# Designing a minibinder against a Bacteroidales phosphohydrolase

The target was a phosphohydrolase from a Bacteroidales bacterium.

Target sequence: MVARELHSGQKDKGGHDYFESHLLPVAKSGCSWKEKFVGFLHDAVEDTDYPLEVILQKVQSTLDSLAQRRDDAWKDEFHLIPPPGNSIFFPSEDDWKEIEEALKLLNHNTAPDRESYICRFRGHRLALQVKLNDMRSNMDISRIPSPSPRDLERLERYKSEYNTLTEMLRDTYK

Starting binder sequence: SSSEELKEEFEDIVLEVVEEYLEESGDEDELVDEIMLAILMAIADQIYDVMKDSDESAEEKLAKLKDILESILNN

Predicted starting complex, target first:
């Protein structure tokens, strides 16, 4: 089993169902590679004991362990010299800063309350994009076959917050 | 458009390869699994950007993507 049950009050069917119900929608969202990257990692930040910096170190270590095989595969298929940095995928320093910031903002455990959590997204395009993708999945009531009154209250809060975050996202394009 | 269709097919290939890798690995570290998926999706985006305008058929592009990903994973 490659996945764990990570949601409260709801149980997905085994690790295969977690992959399909949670990871697959993130992959299929039509998002940029950064949106997908942050989307996959933010669950890990919230649900593990690892500090963010340890998670990012594991990401870098994994990239480094694959570097030669990535470069070899690229040369074999494309007959091209890899770009500077010796990898067919090499996030820039600015990319890493943007990813780290988004992961910090998405981790609700670091916010003092829900209102502060929502408000801190202002001006942070990548974090807003990822949060809205996540909220669309959570607002899909078809995943809960007999929603309780508590589920419906959560949905109304999500709708209000979704509208607020959508306005913030729109403002990042001004 | 055919470009949007090709990108979706690229994403499907990544998911296929990753699912097979995770089944074979037996890895219990979910963090490492999520990191691997995130990395391979980013690699596929880079490959897509190189290949999207090439003369090759969509079928040839998908086969190359799959070969690259499997080589990276040692499948």
């Amino acid at each position: 089993m490659v996945a764990r049950e990570l949601h409260s009050g709801q149980k997905d069917k085994g690790g295969h169902d977690y992959f399909e119900s949670h990871l697959l929608p993130v992959a299929k969202s039509g998002c940029s590679w950064k949106e997908k990257f942050v989307g996959f990692l933010h669950d890990a930040v919230e649900d593990t004991d690892y500090p963010l910096e340890v998670i990012l170190q594991k990401v870098q270590s994994t990239l480094d362990s694959l570097a030669q095989r990535r470069d070899d595969a690229w040369k074999d298929e494309f007959h091209l010299i890899p770009p500077p940095g010796n990898s067919i995928f090499f996030p820039s320093e600015d990319d890493w800063k943007e990813i780290e910031e988004a992961l910090k903002l998405l981790n609700h455990n670091t916010a003092p309350d829900r209102e502060s959590y929502i408000c801190r997204f202002r001006g942070h395009r990548l974090a807003l994009q990822v949060k809205l993708n996540d909220m669309r999945s959570n607002m899909d009531i078809s995943r809960i076959p007999s929603p309780s009154p508590r589920d419906l209250e959560r949905l109304e809060r999500y709708k209000s917050e979704y509208n607020t975050l959508t306005e913030m996202l729109r403002d990042t394009y001004k | 458009s055919s470009s949007e269709e090709l990108k979706e097919e690229f994403e499907d290939i990544v998911l296929e390869v990753v699912e097979e890798y995770l089944e074979e690995s037996g890895d219990e570290d979910e963090l490492v699994d999520e990191i691997m998926l995130a990395i391979l999706m980013a690699i596929a985006d880079q490959i897509y950007d190189v290949m999207k305008d090439s003369d090759e058929s969509a079928e040839e592009k998908l086969a190359k993507l799959k070969d690259i990903l499997e080589s990276i994973l040692n499948n």

All structures and outcomes here are a model's predictions, plausible but not confirmed by measurement.

## The surface around target F19, F40 and W33

The first design changed L to F at position 15 and E to S at position 30, and came out level with the starting binder in the prediction. Binder L15, in helix 1, had rested against target F19, L24 and A27; the larger ring kept F19 and L24 but lost A27. Position 30 made no lasting contact in either form. The starting binder remained the baseline.

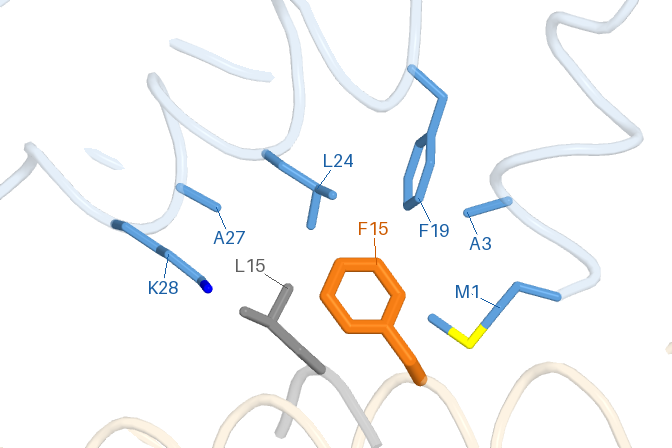
L to F at position 15 beside target F19, L24 and A27, with the old side chain gray, the new one orange and target residues blue. These views use one predicted model apiece and draw its polar contacts as dashes; the text counts only contacts that most of the models share.

Changing L to Y at position 37 and D to Q at position 45, both in helix 2, put the next design far ahead in the prediction. Binder Y37 kept the leucine's contact with target F40 but left L23. Binder Q45 gave up a hydrogen bond to the backbone of target W33 and lay against W33 and K36. The pose shifted, and binder Q46 gained hydrogen bonds to target S87 and the N86 backbone. The benefit may have come from this reseating, though neither edit could be credited alone. Both entered the baseline.

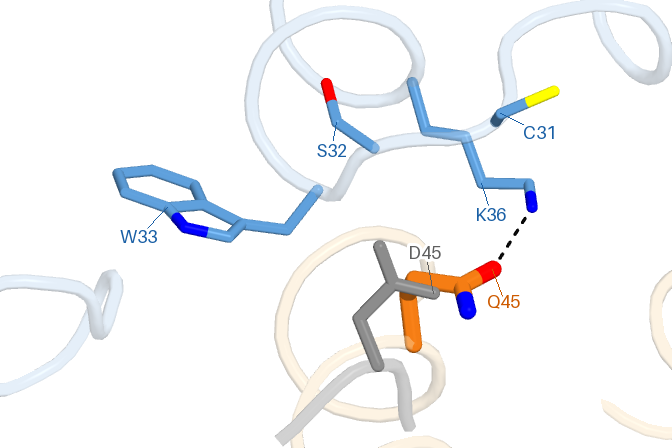
D to Q at position 45, near target S32, W33 and K36.

## Target R69, R70 and the loop around I88

A design with L to F at position 22, I to V at position 72 and N to W at position 74 came out far behind. Neither new aromatic residue found a real foothold. Binder V72, in helix 3, kept the backbone hydrogen bond to target R69 and the contact with R70, but exchanged W74 for L66. As the pose moved, binder Q46 lost its bond to the target N86 backbone, which may have contributed. The baseline stood.

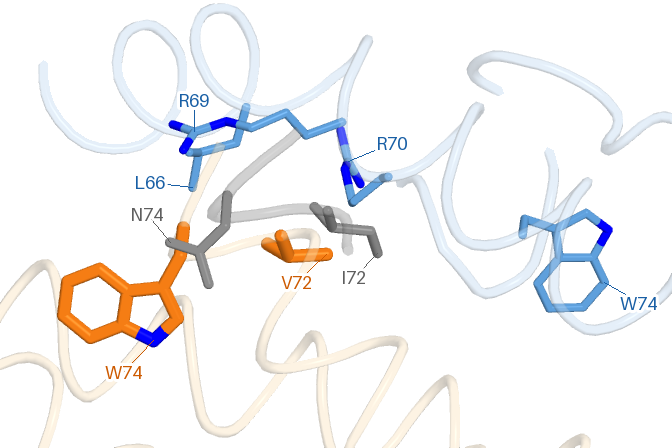
I to V at position 72 and N to W at position 74, with target L66, R69, R70 and W74.

With Q to I at position 46 and N to E at position 75, the design fell far behind, and the model could not place it reliably. Binder N75 had only grazed target R69. Binder Q46, however, had hydrogen-bonded to target S87 and the backbone of N86 and I88. Isoleucine has no polar side-chain group to make such bonds, a likely reason for the loss. Neither edit was kept.

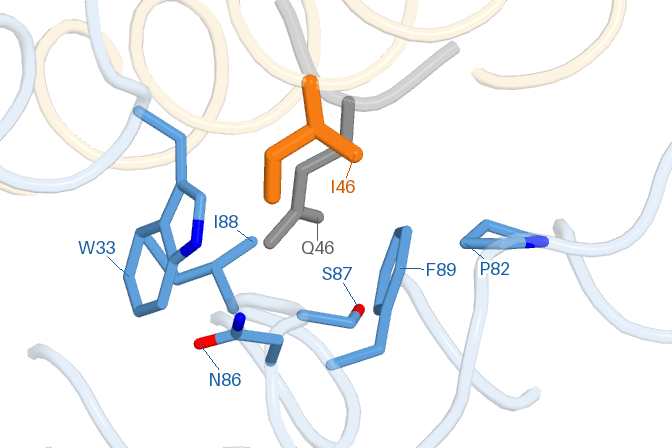
Q to I at position 46, overlaid on the baseline pose beside target W33, N86, S87 and I88.

Pairing V to A at position 32 with Q to A at position 46 also left the design far behind, again without a dependable pose. Binder V32 had only brushed target K58. Since a branched and a small replacement for binder Q46 fared alike, the missing amide seemed a better explanation than crowding, although each came with another edit. The baseline was unchanged.

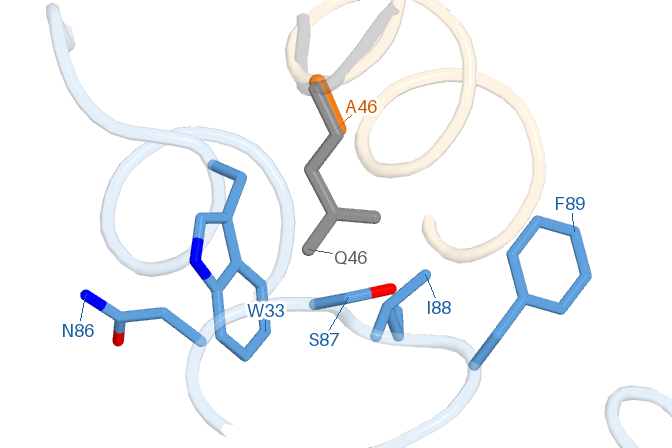
Q to A at position 46, overlaid on the baseline pose beside target N86, S87, I88 and F89.

## Charged residues near target K36 and E77

The next design, E to V at position 11 and Q to K at position 45, came out behind in the prediction. Binder E11 had formed a salt bridge with target K36, and binder Q45 had lain beside the same lysine. The binder now took a different pose, with V11 against target Y18, F19 and H22, and K45 against F19. Removing an acid and adding a base near K36 probably disfavored the old arrangement. Both edits were dropped.

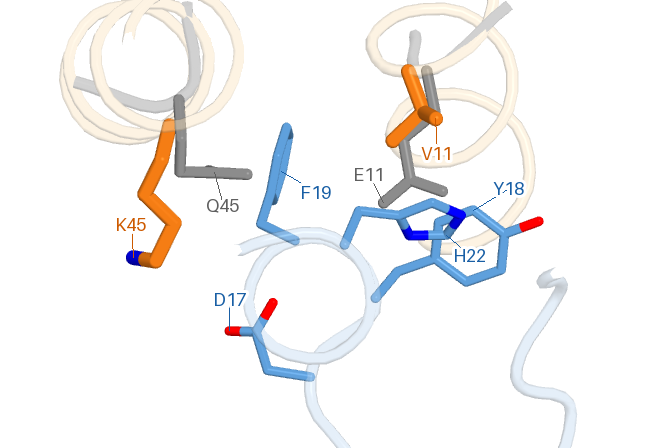
E to V at position 11 and Q to K at position 45 near target Y18, F19 and H22, with the old binder overlaid on the new pose.

F to E at position 10 with D to G at position 67 also finished behind the baseline. Binder F10 had hardly reached target K36, and neither new residue held a contact, so the edited sites explained little. Elsewhere, binder Q46 lost its hydrogen bond to target S87. Glycine may have loosened helix 3, since it tends to destabilize helices. Neither edit was retained.

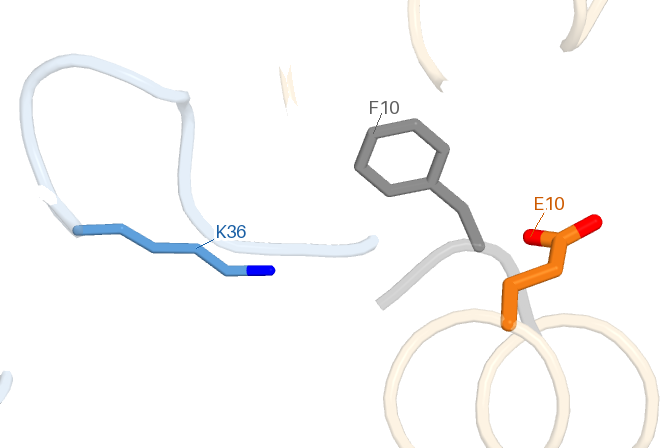
F to E at position 10, with target K36.

Changing D to K at position 67 and L to Q at position 73 put the design behind as well. Binder K67 made a salt bridge with target E77, where the aspartate had no stable partner. However, position 73 lost its backbone hydrogen bond to target R69, and the pose shifted. A new charge pair was not enough to favor this combination, and the baseline stayed.

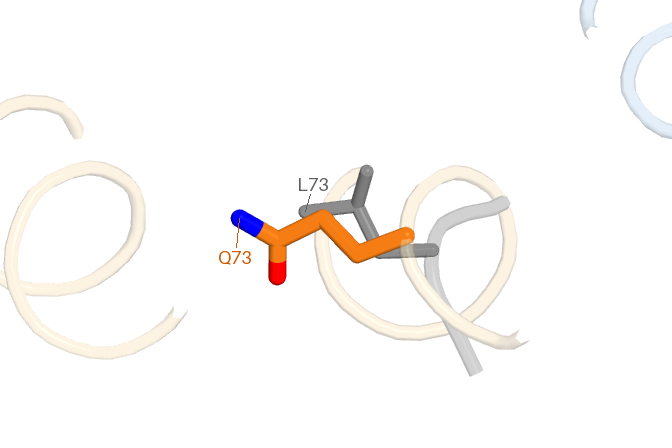
L to Q at position 73, with the old binder overlaid on the new pose and no target residue near enough to draw.

## The hydrophobic surface around target F37 and L63

A design carrying D to E at position 33 and I to L at position 35 came out behind. Binder E33 lost the aspartate's contact with target V2, while L35 kept target K58 and V59 and added I55. The pose shifted, separating binder A38 from target F37 and binder I39 from target L63. Even these conservative edits apparently disturbed the seating of helix 2, and they were set aside.

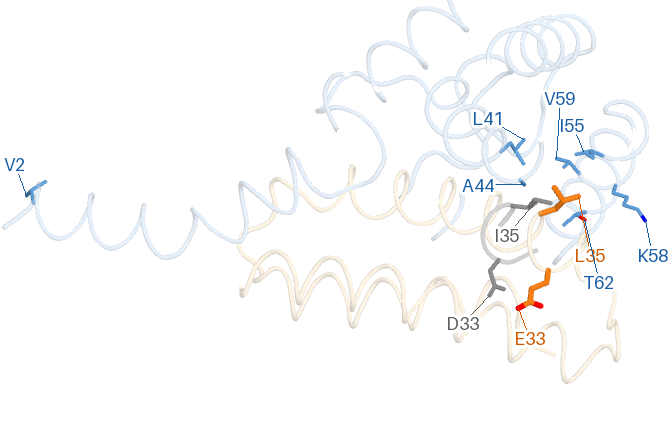
I to L at position 35 and D to E at position 33, with target V2, I55, K58 and V59.

The prediction placed A to Y at position 38, together with L to M at position 73, far behind. Binder A38 had fitted against target F37 and F40, whereas the tyrosine kept only F40. In the shifted pose, binder A42 lost target W33 and position 73 lost its backbone bond to target R69. The ring was probably too large for a space that suited a methyl group. The baseline was retained.

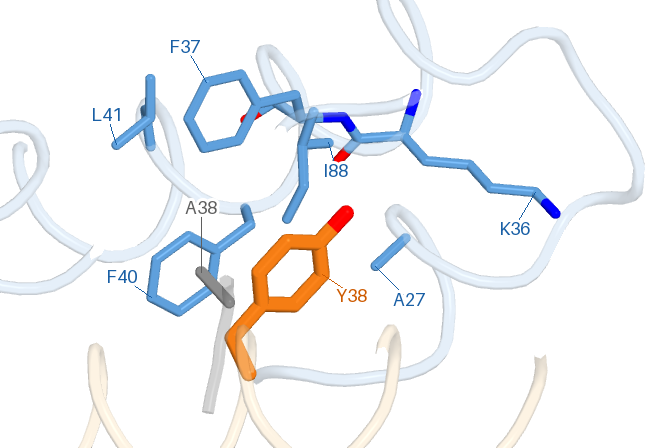
A to Y at position 38, among target F37, F40 and L41.

Next came A to Y at position 42, I to F at position 43 and K to M at position 64, and this design came out ahead. Binder A42 had touched target W33 and I88. The tyrosine reached among W33, F37, L63, F89, F90 and P91, and hydrogen-bonded to the backbone of F89 and F90. With the pose shifting, binder F43 moved from target I88 and F89 to L66, A67 and R70. Binder M64 lay against target E77 and F78, where the lysine had merely skimmed L80. Fuller hydrophobic packing plausibly explained the gain, and all three edits were carried forward.

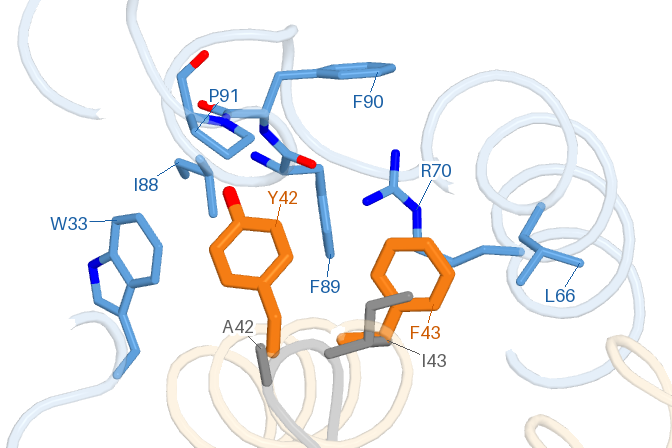
A to Y at position 42 and I to F at position 43, with target W33, L66, R70, F89, F90 and P91.

E to A at position 34 with S to K at position 71 moved the design ahead of that baseline. Binder E34 had lain against the nonpolar target residues L23 and A44; the alanine settled against L41. Binder S71 had scarcely met target A73, whereas the lysine rested on it and formed salt bridges with D76 and E77. Binder E11 also gained a salt bridge with target K28. Taking a charge off a hydrophobic surface and placing another beside opposite charges could both have helped. This design became the baseline.

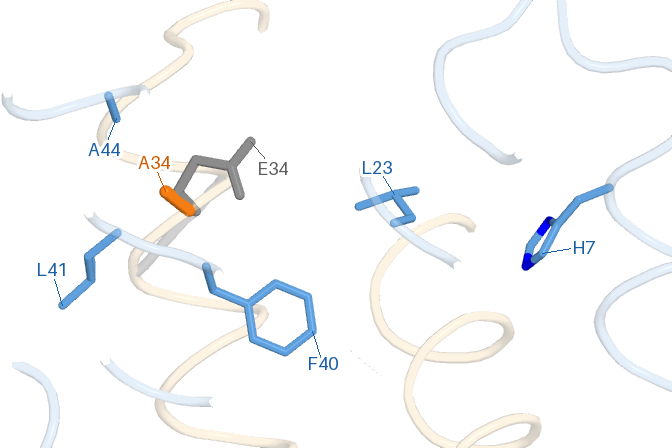
E to A at position 34, near target L23, L41 and A44.

## The aromatic pocket and the edges of the interface

Three edits, E to D at position 11, E to Q at position 19 and M to A at position 41, left the design about even in the prediction. Binder D11 kept the salt bridge to target K36 but lost K28, and Q19 moved from target H7 to F19. Binder A41 kept target F40 while losing A27 and K36. The shorter side chains seemed tolerable, but the baseline stayed.

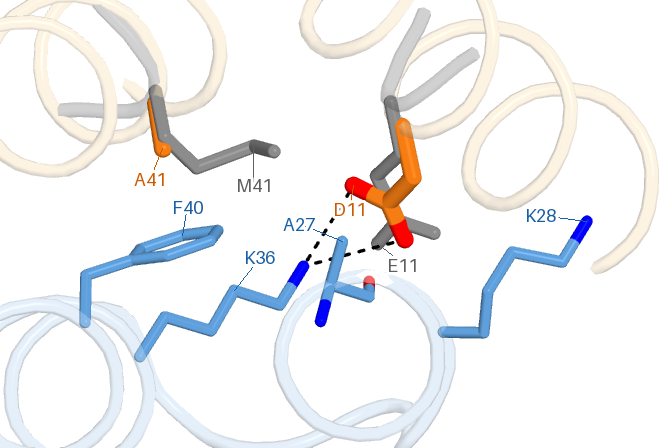
E to D at position 11 and M to A at position 41, with target A27, K28, K36 and F40.

Y to W at position 42 and I to Q at position 72 sent the design far behind. Binder W42 kept most of the tyrosine's neighbors, exchanging target F90 for F89, while binder F43 lost target L63. Binder Q72 kept its backbone bond to target R69 but no longer lay against L66 or R69. Either a crowded pocket or the loss of hydrophobic packing at position 72 could have been responsible. Both edits were discarded.

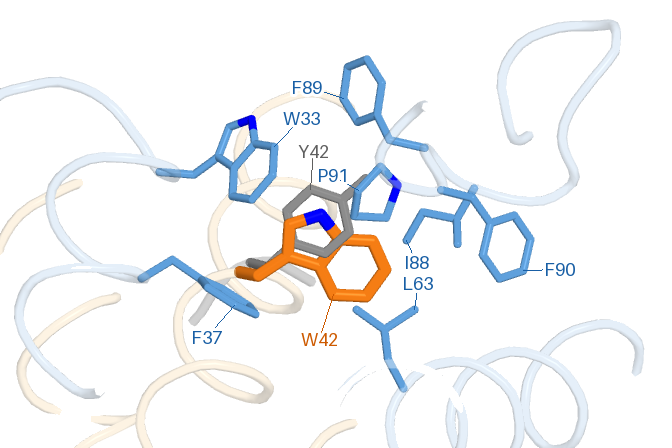
Y to W at position 42, among target W33, F37, L63, F89 and F90.

The prediction barely distinguished D to E at position 33 with M to R at position 64 from the baseline. Position 33 had no persistent contact before or after. Binder R64 kept target F78 and added a salt bridge to E77 and a hydrogen bond to its backbone. Binder E11 lost its bridge to target K28, perhaps offsetting the gain. Neither edit was adopted.

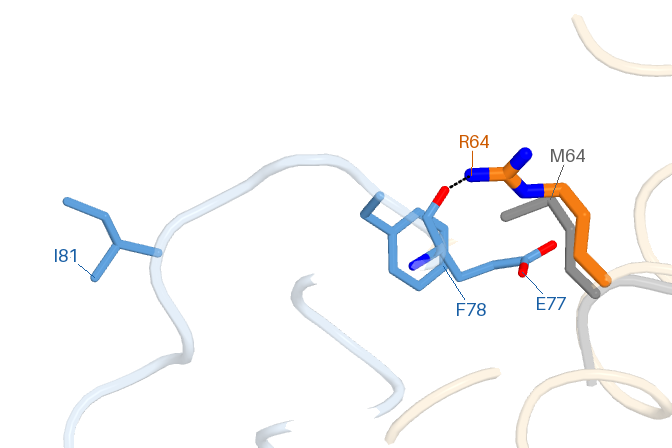
M to R at position 64, beside target E77 and F78.

A design with E to W at position 19, E to V at position 30 and E to W at position 56 came out roughly level. Binder W19 extended from target H7 to G15 and F19, and W56, in a loop, found target F78. Binder V30 removed a like-charge pairing with target D47 but made only glancing contacts. The extra aromatic surface brought no net advantage, and the baseline held.

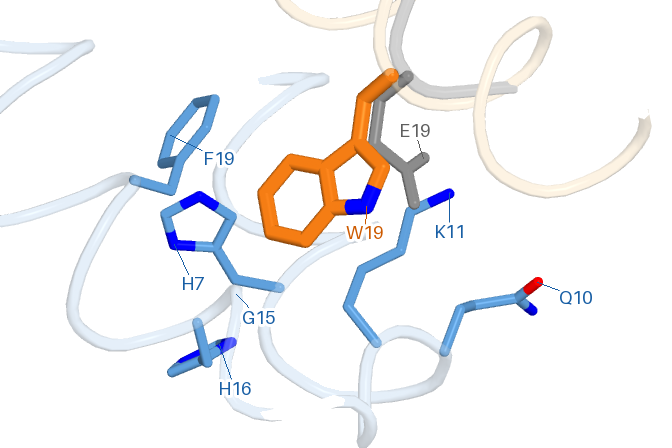
E to W at position 19, near target H7, G15 and F19.

After E to K at position 11 and D to W at position 33, the design came out far behind, with no trustworthy pose. Binder D33 had lacked a regular partner, but E11 had bridged target K28 and K36. Reversing its charge probably turned attraction into repulsion, consistent with the results for valine and aspartate there, though the tryptophan might have contributed. The edits were not kept.

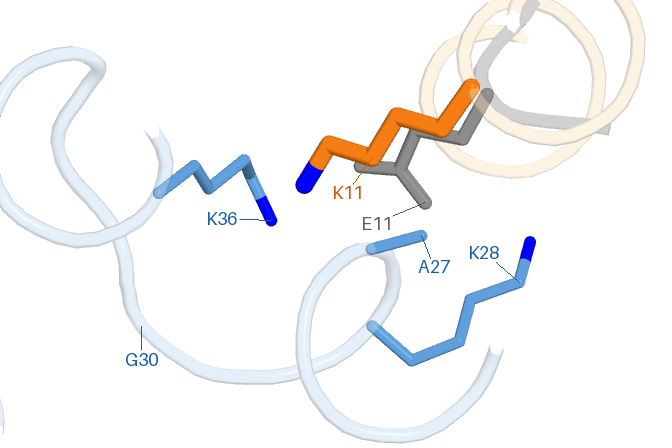
E to K at position 11, overlaid on the baseline pose near target K28 and K36.

Y to L at position 42 and I to L at position 47 ended in a near tie with the baseline. Binder L42 kept target W33, F37 and P91, gained F89, and lost L63 and F90. Binder L47 kept target W74 and added P84. At least in this pairing, position 42 did not appear to need a ring or a hydroxyl. The baseline was unchanged.

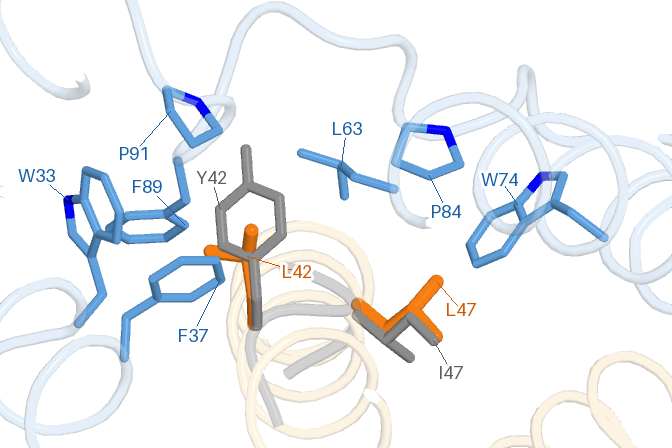
Y to L at position 42 and I to L at position 47, with target W33, F37, W74, P84 and P91.

## What this target wants from a binder

The best design came out far ahead of the starting binder in the prediction, with a confidently modelled interface. It carried A34, Y37, Y42, F43, Q45, M64 and K71.

Final binder sequence: SSSEELKEEFEDIVLEVVEEYLEESGDEDELVDAIMYAILMYFAQQIYDVMKDSDESAEEKLAMLKDILEKILNN

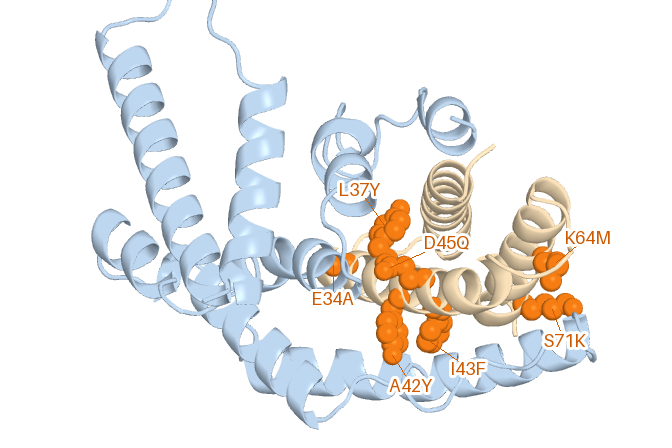
The final complex, with the target pale blue, the binder pale orange and side chains that differ from the start as orange spheres.

Because edits came in groups, the preferences of single positions were inferred. The predictions favored a hydrophobic face on binder helix 2: I35 and I39 against the target helix bearing V59, T62 and L63, Y37 against target F40, and F43 against target L66 and R70. Alanine suited binder positions 34 and 38, while position 42 suited tyrosine or leucine in the pocket formed by target W33, F37 and P91. On either side, binder L15 covered target F19 and L24, and binder I72 covered target L66 and R70.

Around this core, the predictions favored glutamine at binder position 46 to hydrogen-bond with the target's I88 loop, and neutral glutamine at 45. They also favored an acid at 11 facing target K36, and lysine at 71 facing target D76 and E77.

Designs fell behind when they removed the amide at 46 or the acid at 11, put a large ring at 38, or replaced I72 or L73. Extra salt bridges and aromatic contacts at the edges did not reliably help, so the predictions favored preserving the seating of helix 2 and its polar anchors before adding to them.